A phenylalanine sits on a strand of the head completion nuclease, offering its aromatic ring beside a patch of valines and other nonpolar side chains. That patch is the target site here, and an 87-residue minibinder starts out with its third and fourth helices laid across it.

Target sequence, possibly a single domain: MKWCDVTPSVTEWGSEEIIIPYISPVDGRRHRYFPDFYVKVKGKKYLVEVKPFKQTLEPKTQKRHTKRYINEVVTYAVNQAKWKAATEFCKDNSWEFMLITEKELKI

Starting binder: SGRRLARAILKKLKKLAKKVKDKKLKRLINEVIKLYESGFKAFSKREIRRIMGGLIVAIIESRGSPLFLFLSLVLKHIHSWWKRKFQ

Predicted complex (target, then binder):
């Protein structure tokens, strides 16, 4: 049995096909972002990123700047740059950028 | 724990499959049920990605309803497993 029998949208989605350039806050250089999914629904095109809700929140300030905390702050900053660039790309092309998490987002 | 969440999701998916009238959505939910029942083992990398794509379409079409939040939870759970397995 074909897996696609349950999903009429197989031809309406792809993954890692769209490349979004952004400026990394780490080195100030141009990098490439590959959103998790591209889908087309009723003629509208979406770029989709799937993330745990906690990763959409700014890391809580910590007294000790451990390597883990520093990595979390850097990851958040890079994600913000990526998602801003993806939002601008989608706006320019009449697409929509969506972050999907297990909880409702406030944008 | 992760096993408790997966069991809770599976139970809710089975109830949802009985209530859904839309044939396409029902087929998707049944495939997701099969994925969960297999422990994610019986499906290829490509098949799981296609299931996630189907869930995204269903999530977009269900915006503004309680179904949206549940399907988003399911997608995030599958995607988390996907990342641990293949990334």
């Amino acid at each position: 049995m074909k897996w696609c029998d349950v999903t009429p949208s197989v031809t309406e989605w792809g993954s890692e096909e769209i490349i979004i350039p952004y400026i990394s806050p780490v080195d100030g250089r141009r990098h490439r972002y590959f959103p998790d999914f591209y889908v087309k629904v009723k003629g509208k095109k979406y770029l989709v990123e799937v993330k745990p809700f906690k990763q959409t929140l700014e890391p809580k300030t910590q007294k000790r700047h451990t390597k883990r905390y520093i990595n979390e702050v850097v990851t958040y900053a890079v994600n913000q740059a990526k998602w801003k660039a993806a939002t601008e790309f989608c706006k320019d092309n009449s697409w929509e950028f969506m972050l999907i998490t297990e909880k409702e987002l406030k944008i | 724990s992760g096993r408790r969440l997966a069991r809770a999701i599976l139970k809710k998916l089975k109830k949802l499959a009985k209530k859904v009238k839309d044939k396409k959505l029902k087929r998707l939910i049944n495939e997701v049920i099969k994925l969960y029942e297999s422990g994610f083992k019986a499906f290829s990398k490509r098949e799981i990605r296609r299931i996630m794509g189907g869930l995204i379409v269903a999530i977009i079409e269900s915006r503004g309803s309680p179904l949206f939040l549940f399907l988003s939870l399911v997608l995030k759970h599958i995607h988390s497993w996907w990342k641990r397995k293949f990334q």

Every structure and every change in binding below comes from a model's prediction, with nothing measured. Each step alters the best binder so far, called the reference.

## Step 1: Position 60

The first change is I to W at position 60, where the binder's third helix rests on the target's Y46 and M98. The variant ranks far lower. The model cannot place it reliably, perhaps because tryptophan is too bulky here.

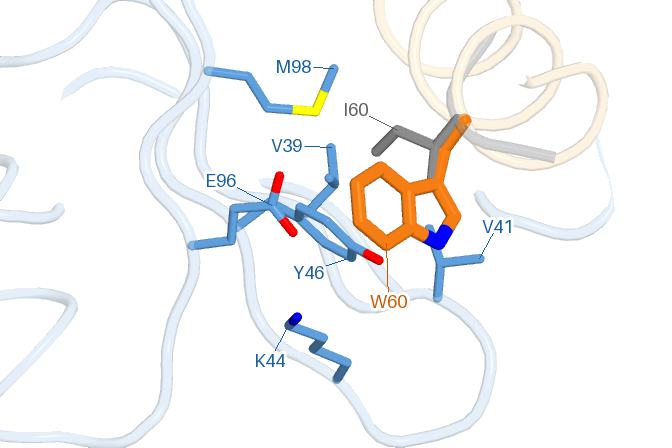
I to W at position 60, overlaid on the reference pose, with the old side chain gray, the new one orange and target residues, including Y46 and M98, blue. In every panel, a dashed line is a polar contact in that particular model; the discussion ignores those that don't recur across predictions.

## Step 2: Position 56

I to F at position 56 replaces a side chain nestled against target F37, V39 and V48. The predicted loss is large. The ring reaches target W13 but leaves V48, and the binder shifts, pulling its M52 off F37. The extra bulk probably forces the move.

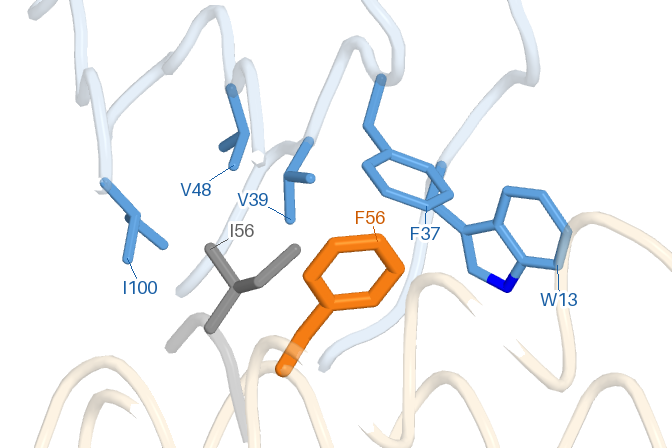
I to F at position 56, among target W13, F37, V39 and V48.

## Step 3: Position 50

R to K at position 50 keeps the positive charge on a third-helix residue with no lasting target contact. By the model, this variant is far less likely to bind. No dependable pose emerges, and the contacts do not explain why.

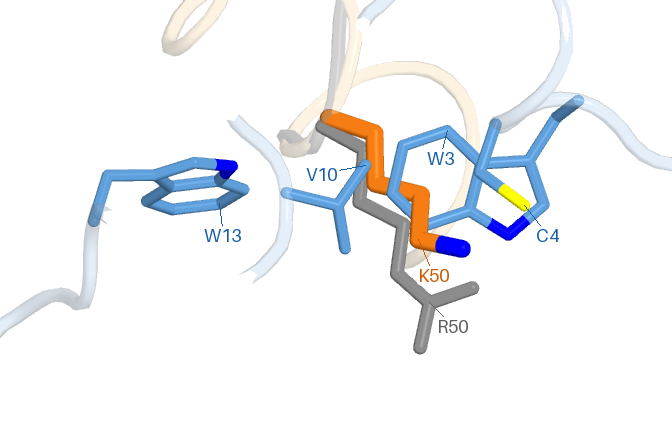
R to K at position 50, overlaid on the reference pose near target W3 and W13.

## Step 4: Position 47

A turn earlier, E to Y at position 47 alters another residue without a regular partner. It ranks far lower, with an uncertain pose and no lost contact at this position to blame.

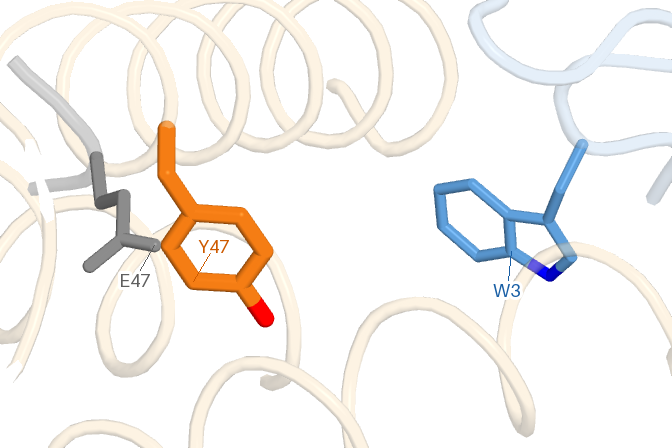
E to Y at position 47, with target W3.

## Step 5: Positions 47, 50 and 56

E to Y at position 47 returns with R to Y at position 50 and I to M at position 56. Of the old residues, only I56 steadily touches the target, at F37, V39 and V48. The set is predicted to destabilize the complex greatly. No clear pose forms, which the change at 47 could cause by itself.

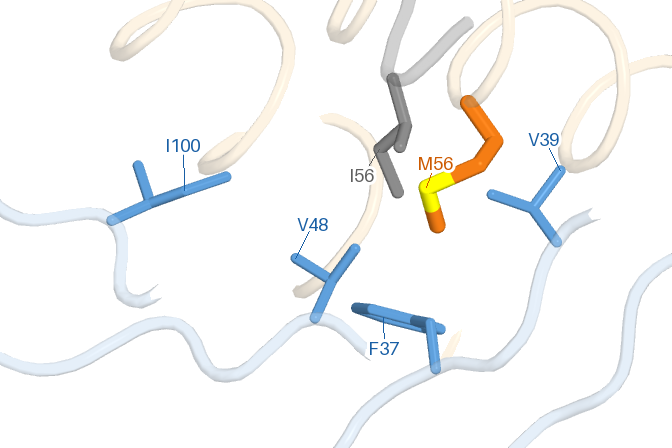
I to M at position 56, with target F37, V39 and V48.

## Step 6: Position 60

I to L at position 60 moves just one branch of the side chain facing target Y46 and M98. A large predicted loss follows, and the binder's placement becomes unreliable. Leucine matches isoleucine in size, so shape seems to matter here as well as bulk.

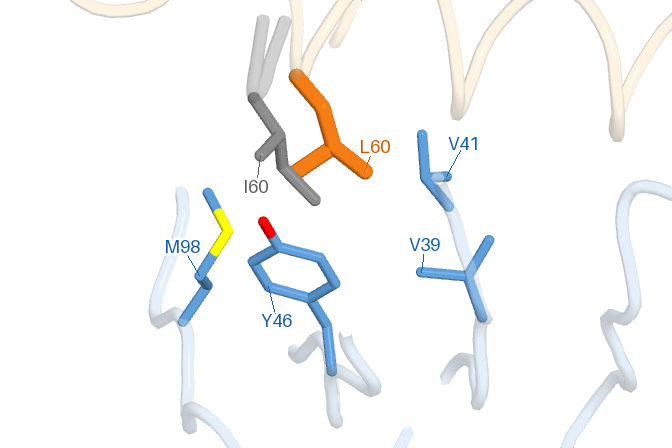
I to L at position 60, beside target Y46 and M98.

## Step 7: Positions 31, 56 and 57

The reference, still the starting binder, receives E to T at position 31, I to A at position 56 and V to I at position 57. E31, on the second helix, has no steady partner, while I56 meets target F37, V39 and V48, and V57 meets V41. The variant ranks higher and becomes the reference.

Binder A56 only grazes V39, I57 spreads over target E12, V39 and V41, and T31 stays unengaged. Moving bulk from 56 to 57 may seat the helix better, though no change is isolated.

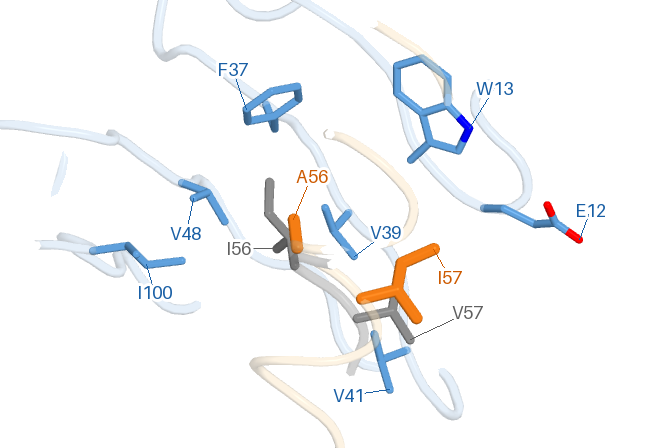
V to I at position 57 and I to A at position 56, with target E12, F37, V39 and V41.

## Step 8: Positions 53 and 75

G to L at position 53 comes with L to V at position 75. The glycine skims target W13 and F37, while L75, on the fourth helix, presses against V50 and I100. The pair ranks far lower and yields no trustworthy pose. Valine may be too short at 75, but either change could be responsible.

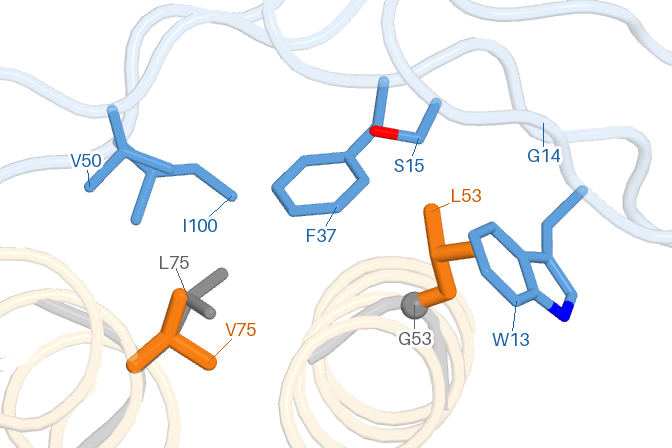
G to L at position 53 and L to V at position 75, overlaid on the reference pose near target F37, V50 and I100.

## Step 9: Position 53

G to I at position 53 adds a side chain where glycine brushes target W13 and F37. This is a predicted gain, and it is carried forward. I53 settles against F37, and binder R49 leaves W13 to lie on F37 and hydrogen bond with the backbone of target D36. Better coverage of the ring is the likely benefit.

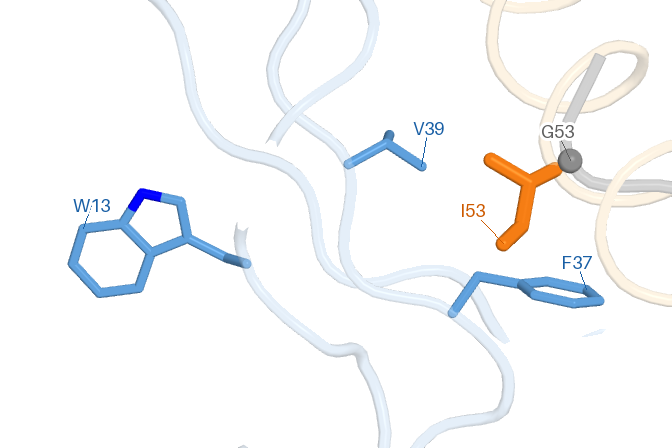
G to I at position 53, with target W13, F37 and V39.

## Step 10: Position 51

I to V at position 51 trims a third-helix residue with no consistent target contact. The ranking hardly moves, and the reference stays. Valine finds no partner either, which probably explains the indifference.

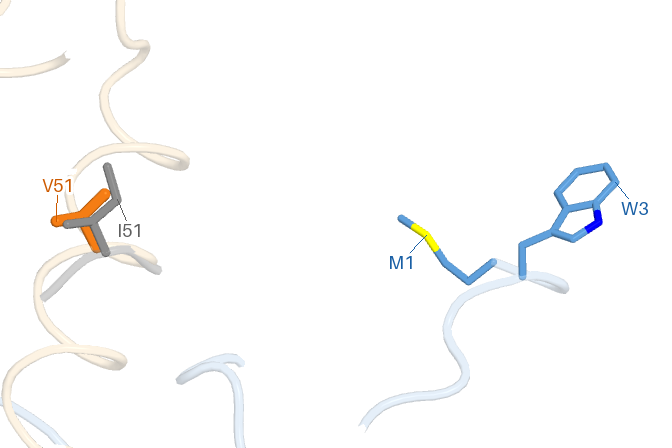
I to V at position 51, with target M1 and W3.

## Step 11: Positions 28 and 73

L to F at position 28 alters a contact with target W3, and L to I at position 73 alters those with E102, L105 and I107. Predicted binding is about level, so neither is kept. F28 meets target V6 instead, I73 holds only E102, and binder L69 picks up K103. These contacts may be minor, or the effects may cancel.

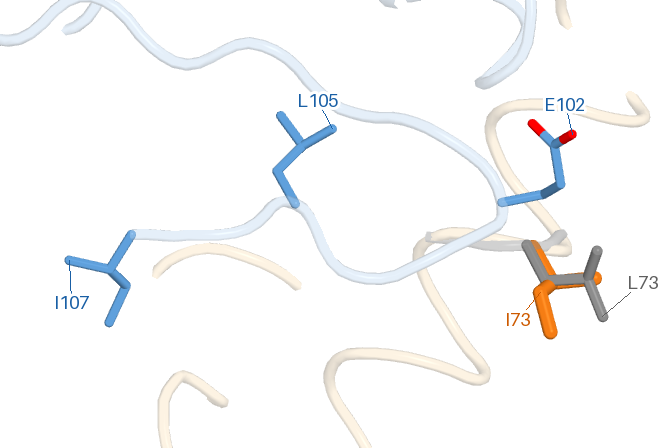
L to I at position 73, with target E102, L105 and I107.

## Step 12: Positions 68 and 75

The fourth helix takes F to N at position 68, which lightly touches target M98, and L to P at position 75, which covers V50 and I100. By the model, binding becomes far less likely. There is no convincing pose, plausibly because proline disrupts the helix, though the asparagine may contribute.

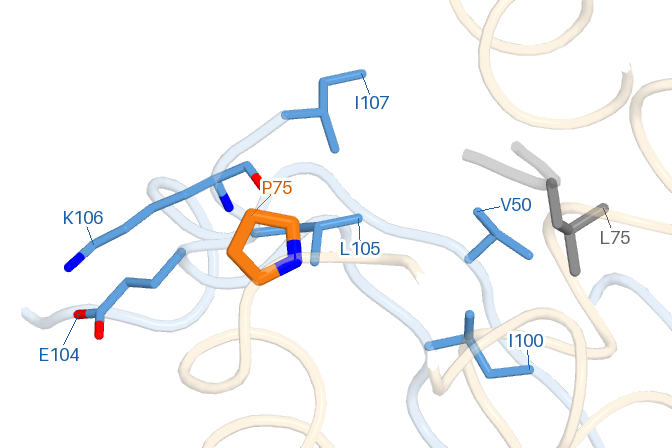
L to P at position 75, overlaid on the reference pose near target V50 and I100.

## Step 13: Positions 53 and 70

I to F at position 53 and F to W at position 70 enlarge residues lying on target F37 and L105, respectively. The result is a large predicted loss without a settled pose. Either new ring could crowd the interface.

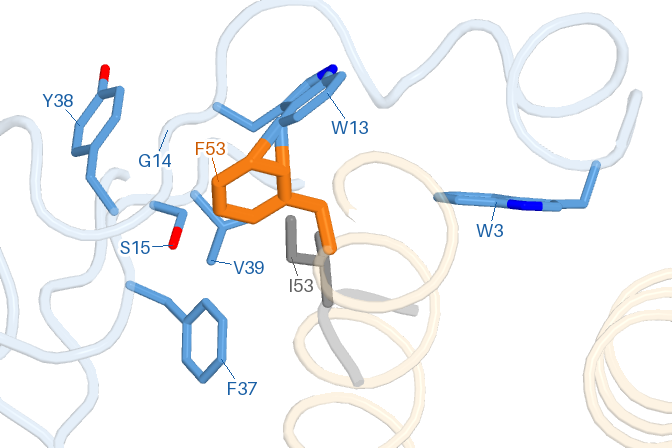
I to F at position 53, with target W13, F37 and V39.

## Step 14: Positions 59 and 76

I to V at position 59 shortens a side chain on target I100, and K to V at position 76 replaces one along V50, P52 and E102. Together they are predicted to stabilize the complex, and both join the reference.

V59 retains I100, while V76 fits against target V50, K51, P52 and T101. A compact, neutral residue may suit the surroundings of K51 better than another lysine, although the two changes cannot be separated.

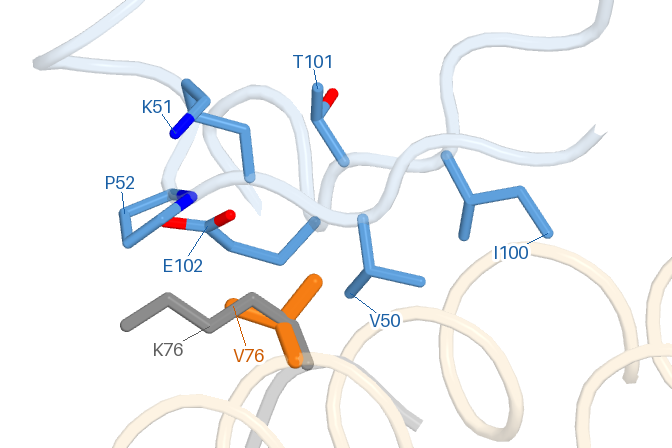
K to V at position 76, with target V50, K51, P52 and T101.

## Step 15: Positions 27, 60 and 73

This step combines R to V at position 27, I to H at position 60 and L to R at position 73. R27 has no stable partner, I60 touches target V41, Y46 and M98, and L73 touches E102, L105 and I107. The variant ranks lower.

In a shifted pose, V27 reaches target W3 and V6, H60 hydrogen bonds to Y46 but loses V41, and R73 keeps only E102. The lost nonpolar packing seems to outweigh the additions.

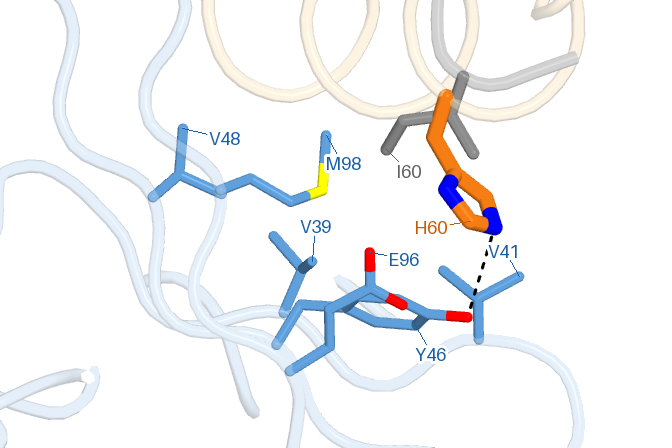
I to H at position 60, with target V41, Y46 and M98.

## Step 16: Positions 46, 63 and 75

R to T at position 46 and R to Y at position 63 replace arginines that form salt bridges with target E12 and E96. L to W at position 75 adds bulk over V50 and I100. The variant ranks far lower and cannot be placed with confidence. Lost charge pairing, crowding or both may be responsible.

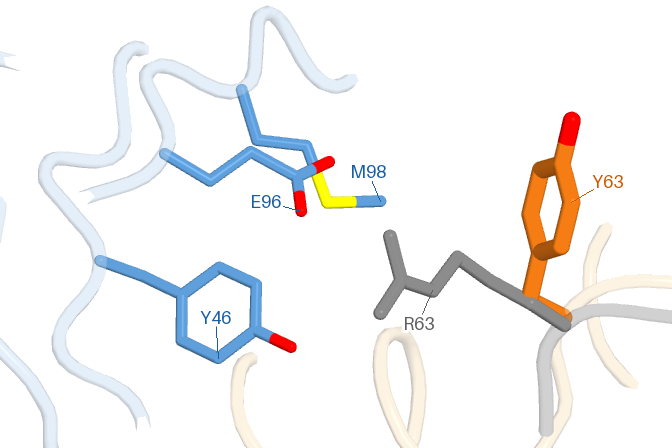
R to Y at position 63, overlaid on the reference pose near target Y46, E96 and M98.

## What this target wants

The best design is the reference from step 14, which also carries the changes from steps 7 and 9. It ranks far higher than the start, with a confidently predicted interface.

Final binder: SGRRLARAILKKLKKLAKKVKDKKLKRLINTVIKLYESGFKAFSKREIRRIMIGLAIAVIESRGSPLFLFLSLVLVHIHSWWKRKFQ

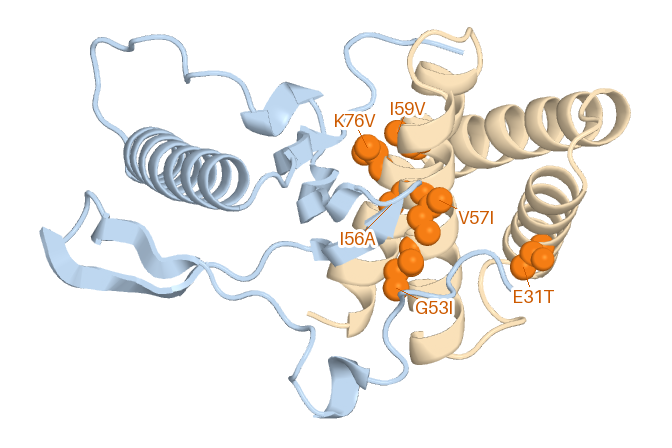
The final complex, with the target pale blue, the binder pale orange and side chains that differ from the start as orange spheres.

The predictions favor branched, nonpolar side chains across the target's strands. Binder I53 joins M52 on target F37, I57 covers V39 and V41, and I60 fits against Y46 and M98. V59 and L75 share target I100, while L75 and V76 share V50. A small residue at 56 is compatible with this arrangement.

Polar contacts frame that core. Binder R46 and R63 pair with target E12 and E96, and binder R49 and H79 hydrogen bond to D36.

The model disfavors phenylalanine at 56 and both tryptophan and leucine at 60. Every variant replacing L75 also ranks far lower, though always alongside other changes. The predictions also favor keeping binder E47 and R50, a reminder that a residue without steady contacts is not necessarily free to change.